# A minibinder against a putative tick lipocalin

The target is a putative lipocalin from Rhipicephalinae ticks, possibly one domain of a larger protein. All structures and binding outcomes here are computed, and none has been measured.

Target sequence: MISVALFLCVLTVVKAGPRAPTTDYAEDSHFYAEQNLSVLIAIEEPLFVKQRNYKTNTTLTCLSATKIGDLGNNQYNYTLKARSGTINISYPVTMTANKTGNHTTYNAVIYKEDPDEPEMNHKIVTMNDNHTCFVLVRAKENSTHECFIVVTASSAKQDIPRRCQQVYDFYCPGNSTVLYNENCTA

Starting binder: MTPREIEIEAEKIKTAYAMHTLMLLHHAVLKADDDGTIPPEEAERLLTETKEAFHAAMRTMPALN

Structure prediction before any mutation:
């Protein structure tokens, strides 16, 4: 028989005791060193989206982002490019740096993936040591992780580096759509 | 909080600890593989097993609501 006092002690420990650990790779302090936005923003060459695990209503391929410049106030201008069949699409976007959870450095960017879509937060999950690949997750209110892998243009024809591929496969379940091919241009 | 609600909350916490441990293990195996300190076949096995266990645990989190 559980006494009322023991029952109340269990309740107070659950509420005031150690917080449940994060199950979110993007918010675990063990991985903060792989999540520094300044590394991504420093890249001047185009970045290509190699693959993603979420569907959109479009058939766009060859998605790329190229830094135009620093706007100040933690904002950056990028040119987003894509291909729809034989048609090339290009438009500017403002990316706003953001800190999420307990991060003390910027780990995320807020931007629109499409002019007709709302702004979404995109958190860096990981990057490789050579800074040629990055895994990002876009913010969703449920437990579904909607992710993509970006690579530098200079490395885009190579296989995705092991760090990014393995963390993506771990963190970002479901089937992926490959968006890059050898004919893509920025 | 009811006894059933306490049981559900306890299972959520246990699952969260399991998922967190698997996350750390997967990353540790990946680093060991990068450094060449374990055989590639063992790294592939461990990466696959930790991933599958993490995904299985993740699927049970909504069911605990």
């Amino acid at each position: 028989m559980i006494s009322v006092a023991l029952f109340l002690c269990v309740l107070t420990v659950v509420k005031a005791g150690p917080r449940a650990p994060t199950t979110d790779y993007a918010e675990d302090s063990h991985f903060y060193a792989e999540q520094n936005l300044s590394v991504l923003i420093a890249i001047e060459e185009p970045l290509f989206v190699k693959q993603r695990n979420y569907k959109t209503n479009t058939t766009l391929t060859c998605l790329s982002a190229t830094k135009i410049g620093d706007l100040g106030n933690n904002q950056y201008n990028y040119t987003l490019k894509a291909r729809s069949g034989t048609i090339n699409i290009s438009y500017p976007v403002t990316m706003t740096a953001n800190k999420t959870g307990n991060h003390t450095t910027y780990n995320a960017v807020i931007y629109k993936e499409d002019p007709d879509e709302p702004e979404m937060n995109h958190k860096i999950v990981t990057m490789n040591d050579n800074h040629t690949c990055f895994v990002l997750v876009r913010a969703k209110e449920n437990s579904t992780h909607e992710c993509f892998i970006v690579v530098t243009a200079s490395s885009a024809k190579q296989d995705i580096p092991r760090r990014c591929q393995q963390v993506y496969d771990f963190y970002c379940p479901g089937n992926s759509t490959v968006l890059y091919n050898e004919n893509c241009t920025a | 909080m009811t006894p059933r609600e306490i049981e559900i909350e306890a299972e959520k916490i246990k699952t969260a600890y399991a998922m967190h441990t698997l996350m750390l293990l997967h990353h540790a195996v990946l680093k060991a593989d990068d450094d060449g300190t374990i055989p590639p076949e063992e790294a592939e096995r461990l990466l696959t097993e930790t991933k599958e266990a993490f995904h299985a645990a993740m699927r049970t989190m909504p069911a605990l609501n």

The 65-residue binder lays two helices against the target. Helix 1 runs along the target's Pro21 to Glu34 segment, with binder Met23 settled among target Thr23, Asp24, Tyr25, Asp28, Phe31 and Phe170. Both helices meet the target helix bearing Arg162, Arg163, Gln166 and Phe170.

Each trial makes swaps in the parent, the best design so far, and is compared with it.

## Helix 1 along the target's N-terminal region

Trial 1 swaps alanine 16 to glutamate and methionine 19 to phenylalanine, and predicted affinity falls sharply. Binder Ala16 only grazes the target, whereas Glu16 forms a salt bridge with target Arg19. Phe19 rests on target Thr23 as methionine does. These contacts do not explain the loss, and the parent stays.

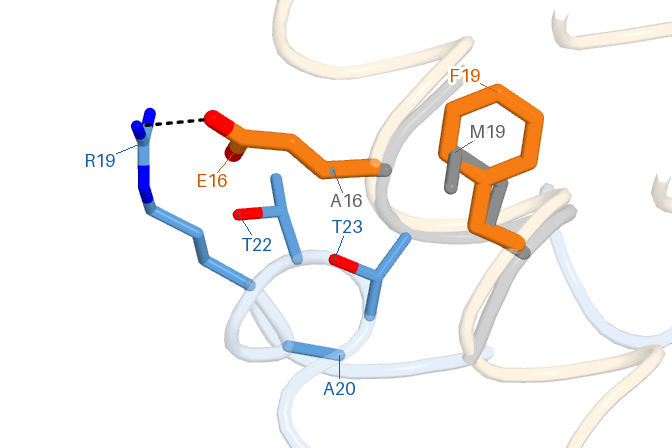
Alanine 16 to glutamate and methionine 19 to phenylalanine near target Arg19 and Thr23, with the old binder overlaid on the new pose (old side chains gray, new orange, target blue). Here and below, any dashes link polar atoms that lie close in one sampled model; the text counts only contacts that most of the models share.

For trial 2, the model suggests that threonine 21 to aspartate with histidine 27 to serine leaves affinity higher than before. Binder position 21 makes no lasting contact either way. Ser27 keeps touching target Phe31 but gives up histidine's hydrogen bonds to target Tyr25 and Glu34. On helix 2, binder Met58 gains contact with target Pro173. The source of the gain is unclear, and both swaps carry forward.

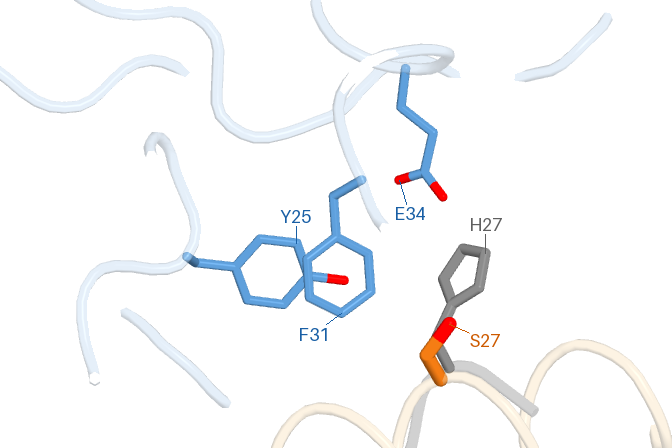
Histidine 27 to serine beside target Tyr25, Phe31 and Glu34.

In trial 3, serine 27 to histidine with lysine 51 to arginine gives a weaker predicted binder. His27 regains its hydrogen bond to target Glu34. On helix 2, Arg51 keeps lysine's contacts with target Asp169 and Phe170 and adds a hydrogen bond to Gln166. Binder Lys31, however, now lies near target Arg163, a possible repulsion. Neither swap is kept.

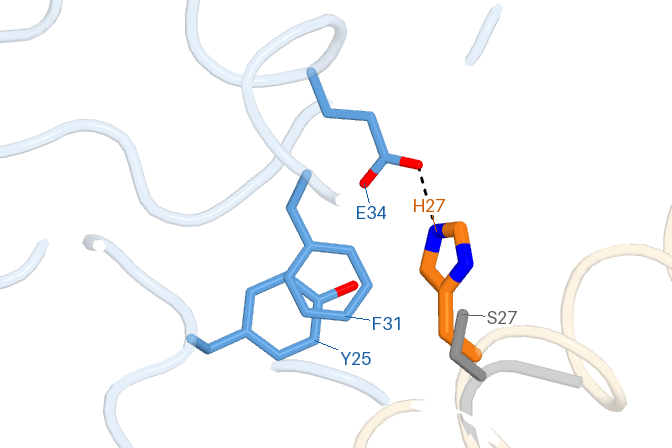
Serine 27 to histidine beside target Tyr25, Phe31 and Glu34.

## Facing the target helix around Phe170

Trial 4 changes leucine 22 to glutamate, leucine 47 to phenylalanine and phenylalanine 54 to arginine, and the modelled grip loosens greatly. In the parent, Leu22 brushes target Phe170, Leu47 rests on Gln166, and Phe54 sits against His145, Phe170 and Tyr171. The variant cannot be placed reliably, so its contacts are unknown. Putting charges beside an aromatic patch is a plausible cause. The parent stays.

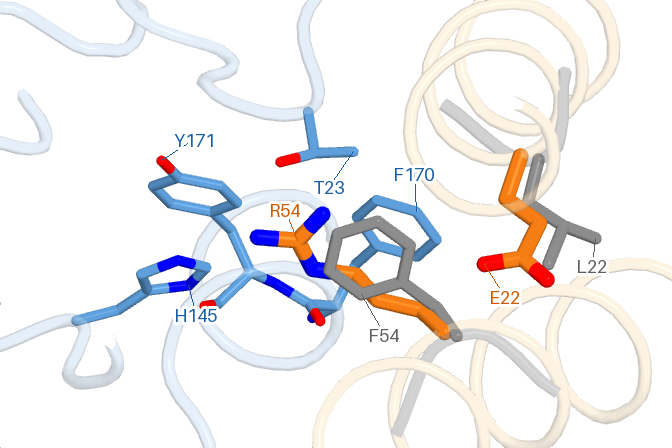
Phenylalanine 54 to arginine and leucine 22 to glutamate near target His145, Phe170 and Tyr171, with the variant overlaid on the earlier pose.

Trial 5 takes leucine 30 to aspartate and histidine 55 to valine, and computed affinity drops steeply. Asp30 forms salt bridges with target Arg162 and Arg163, where leucine lies against Arg163 and Gln166. Valine cannot make His55's side-chain hydrogen bonds to the backbone of target Asp169 and Phe170. The pose shifts, and binder Glu44, Leu47 and Met58 lose contacts, suggesting that helix 2 has lost an anchor. The variant is dropped.

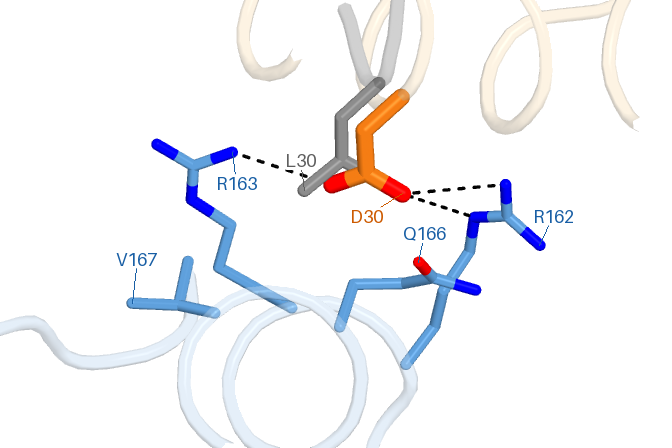
Leucine 30 to aspartate beside target Arg162, Arg163 and Gln166.

## The margins and middle of the interface

In trial 6, the model suggests that tyrosine 17 to histidine, alanine 18 to glutamate and lysine 51 to arginine together raise affinity. Binder His17 lies on target Pro21 as tyrosine does, and position 18 stays clear of the target. Arg51 keeps lysine's contacts with target Asp169 and Phe170. With the contacts so similar, no single swap earns the credit, and all three carry forward.

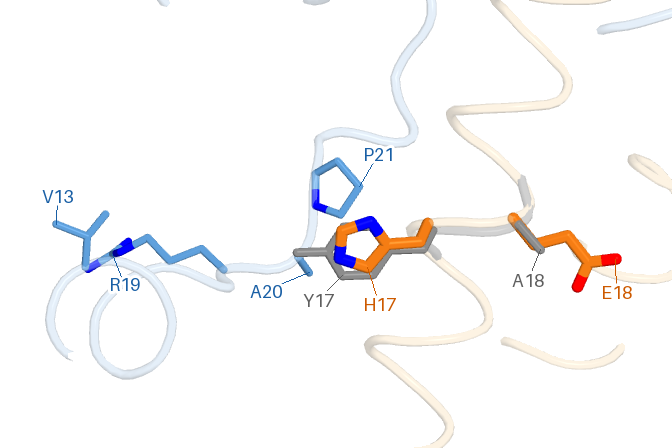
Tyrosine 17 to histidine and alanine 18 to glutamate near target Arg19, Ala20 and Pro21.

Trial 7 pairs serine 27 to histidine with proline 62 to lysine, giving a stronger predicted binder. His27 again touches target Phe31 and hydrogen-bonds to Glu34, and binder Lys31 again approaches target Arg163. Position 62 has no lasting contact, though removing proline may steady the end of helix 2. His27 and Arg51 also occur together in trial 3, so the accompanying swaps appear to matter. This variant becomes the parent.

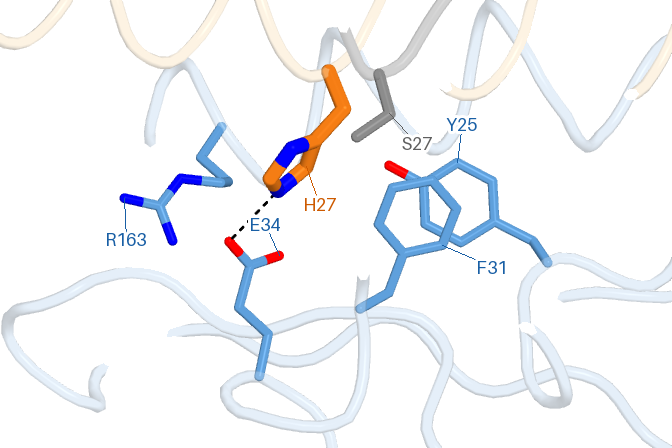
Serine 27 to histidine among target Tyr25, Phe31, Glu34 and Arg163.

With methionine 1 to arginine and aspartate 34 to asparagine in trial 8, the modelled grip loosens. The binder's first residue stays off the target. At the end of helix 1, neutral Asn34 gives up aspartate's salt bridge to target Arg163 and only skims Asp129. That lost pairing may explain the decline, and the parent stays.

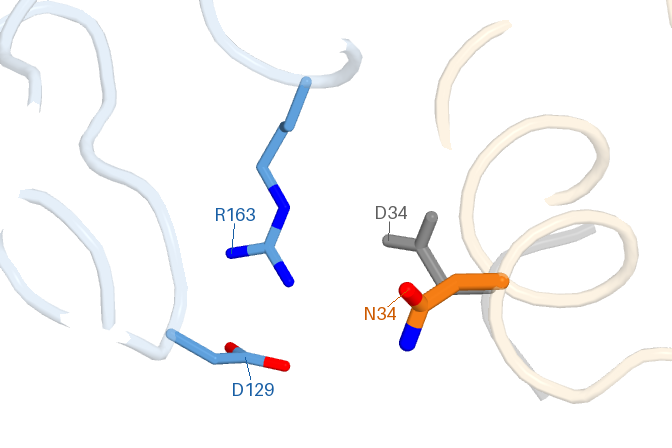
Aspartate 34 to asparagine near target Asp129 and Arg163.

## The aromatic patch and the arginine edge

Trial 9 swaps isoleucine 13 to arginine, threonine 48 to serine and phenylalanine 54 to tyrosine, and predicted affinity is much reduced. Arg13 trades isoleucine's packing on target Pro18 for a backbone hydrogen bond, while binder position 48 makes no lasting contact. Tyr54 hydrogen-bonds to the backbone of target Thr23 and keeps Phe170, but leaves His145 and Tyr171. Its hydroxyl may draw the ring out of place. None of the swaps is kept.

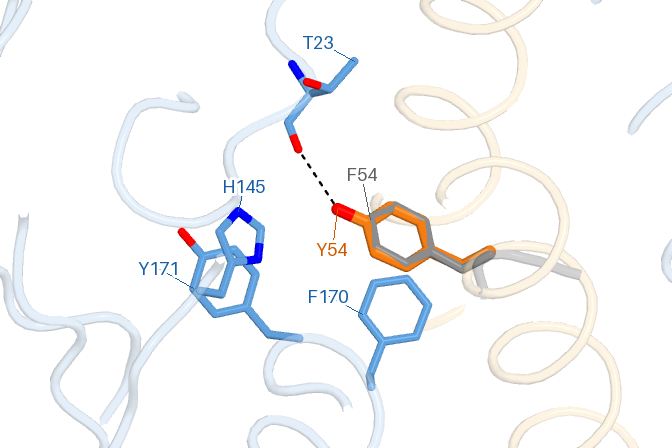
Phenylalanine 54 to tyrosine among target Thr23, His145, Phe170 and Tyr171, with the old binder overlaid on the new pose.

For trial 10, the model suggests that aspartate 33 to phenylalanine with glutamate 44 to aspartate leaves affinity far lower. Both parent residues form salt bridges with target Arg162, one from each helix. Phe33 merely leans on that arginine, and Asp44 seems too short to reach it. Binder Asp34 picks up a bridge to Arg162, apparently without compensating. The parent stays.

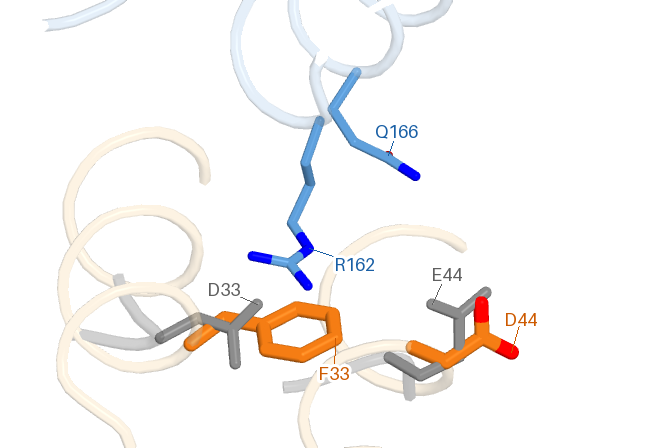
Aspartate 33 to phenylalanine and glutamate 44 to aspartate near target Arg162 and Gln166.

In trial 11, leucine 22 to serine with leucine 30 to alanine makes a much weaker predicted binder. Binder position 22 grazes target Phe170 either way, but Ala30 no longer reaches target Gln166. Binder Phe54 and His55 also lose some contacts, so the leucines may help hold both helices in position. The variant is set aside.

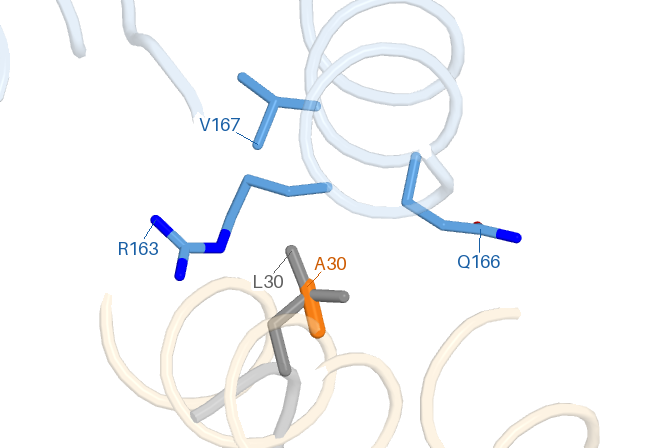
Leucine 30 to alanine beside target Arg163, Gln166 and Val167.

## The center of helix 1 and position 51

Trial 12 changes methionine 1 to glutamate and histidine 20 to lysine, and the modelled grip loosens considerably. Binder position 1 still makes no lasting contact. Lys20 stays on target Pro21 and replaces histidine's hydrogen bond to Asp28 with a salt bridge. Binder Met23 loses target Asp24, hinting that a compact ring fits here better than a flexible charged chain. The parent stays.

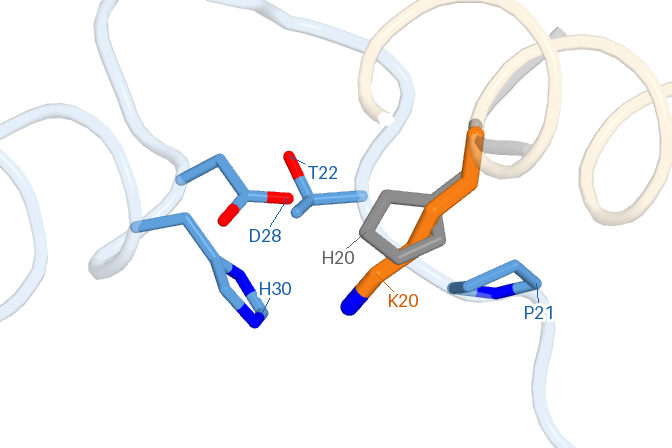
Histidine 20 to lysine near target Pro21, Asp28 and His30.

Trial 13 takes methionine 19 to alanine and arginine 51 to glutamine, and computed affinity falls a long way. Ala19 still touches target Thr23, and Gln51 still meets target Asp169 and Phe170. The swaps remove nonpolar surface and a positive charge beside Asp169, and either could matter. Binder Phe54 also loses target His145 and Tyr171. Neither swap is kept.

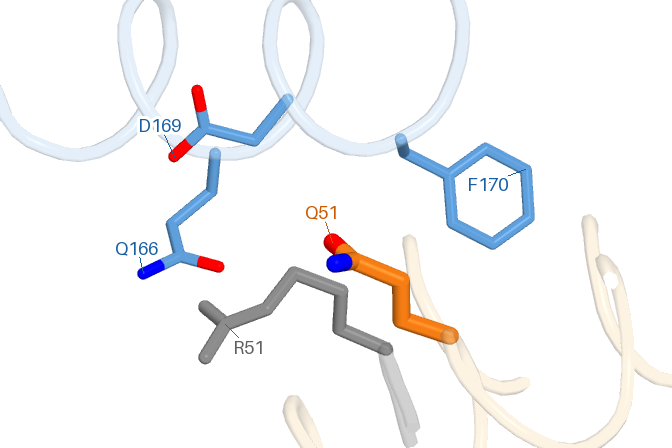
Arginine 51 to glutamine beside target Gln166, Asp169 and Phe170.

In trial 14, the model suggests that histidine 27 to asparagine with lysine 31 to tyrosine lowers affinity. Asn27 keeps touching target Phe31 but hydrogen-bonds to Arg163 instead of Glu34. Tyr31 removes the positive charge near target Arg163, yet hardly engages the surface. Binder Leu24 loses target Phe31, which may outweigh any relief of repulsion. The parent stays.

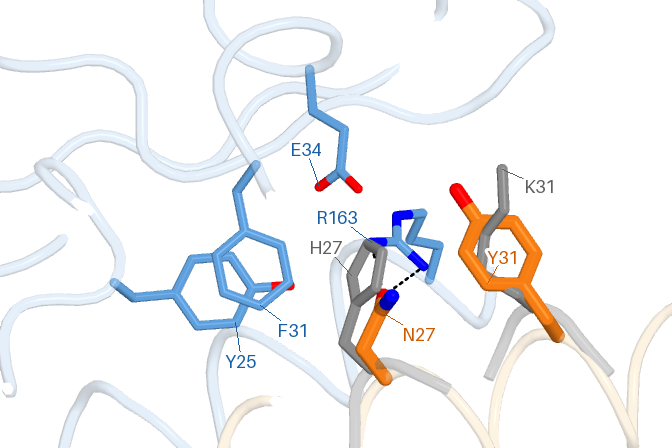
Histidine 27 to asparagine and lysine 31 to tyrosine near target Phe31, Glu34 and Arg163.

Trial 15 combines leucine 24 to methionine with arginine 51 to glutamine, producing a far weaker predicted binder. Met24 keeps leucine's contacts with target His30 and Phe31, and Gln51 keeps Asp169 and Phe170, but binder Met23 loses target Phe31. Gln51 is shared with trial 13, which makes it a suspect, although it is never tested alone. The variant is dropped.

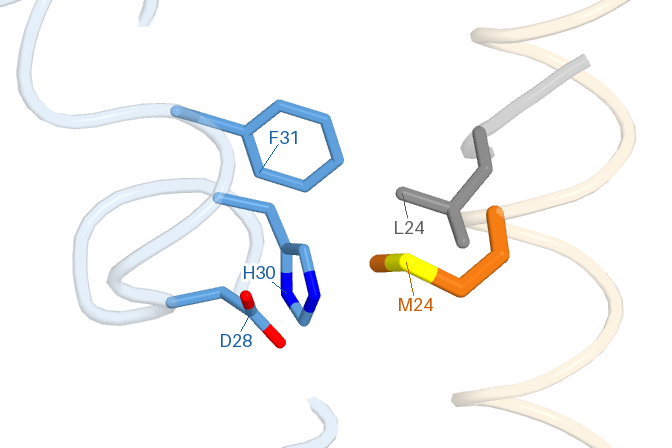
Leucine 24 to methionine beside target Asp28, His30 and Phe31.

With methionine 23 to tryptophan and leucine 30 to phenylalanine in trial 16, the modelled grip loosens markedly. Trp23 keeps methionine's partners and adds a hydrogen bond to target Asp28. Phe30 spreads from target Gln166 onto Arg162 and Arg163. Between them, binder His27 loses target Glu34, so the bulkier rings may disturb the fit of helix 1. The parent stays.

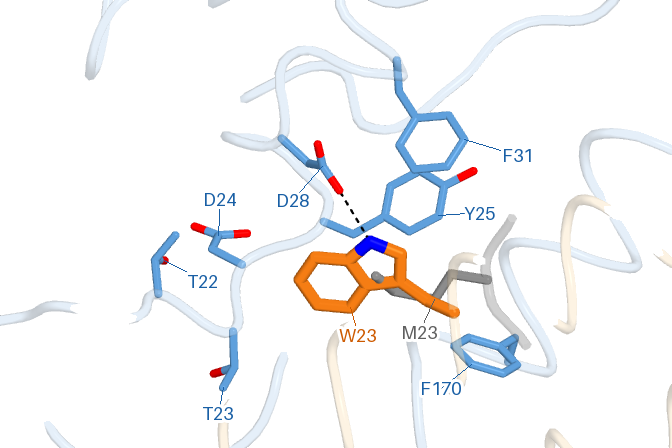
Methionine 23 to tryptophan among target Thr23, Asp24, Tyr25, Asp28, Phe31 and Phe170.

## The best design

The best design comes from trial 7. It has a confidently modelled interface and is predicted to bind far better than the start. It carries tyrosine 17 to histidine, alanine 18 to glutamate, threonine 21 to aspartate, lysine 51 to arginine and proline 62 to lysine, with His27 restored.

Best binder: MTPREIEIEAEKIKTAHEMHDLMLLHHAVLKADDDGTIPPEEAERLLTETREAFHAAMRTMKALN

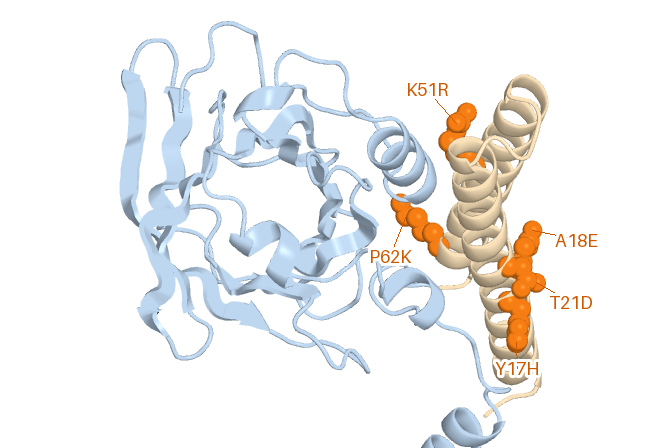
The whole complex, with the target pale blue, the binder pale orange and side chains that differ from the start as orange spheres.

## What this target wants from a binder

Because every trial combines swaps, preferences at single positions are inferences. The predictions favor a nonpolar center of moderate bulk: binder Met19 on target Thr23, Met23 and Leu24 against target Phe31, and Leu30 and Leu47 on target Gln166. They also favor binder Phe54 against target His145, Phe170 and Tyr171.

Around that center, they favor binder His20 bonding to target Asp28, and His55 bonding to the backbone of target Asp169 and Phe170. Binder position 27 accepts histidine or serine, depending on the other swaps. Acidic binder residues at 33, 34 and 44 suit target Arg162 and Arg163, with glutamate's reach at 44. A long positive side chain at binder position 51 suits target Asp169.

The predictions argue against larger rings at binder positions 19, 23 and 30, trimming 19 or 30 to alanine, polar groups at 54, and removing the charges at the edge. They also discourage chasing new salt bridges from positions 16, 20 or 30, since each of those variants is predicted to bind much more weakly than its parent.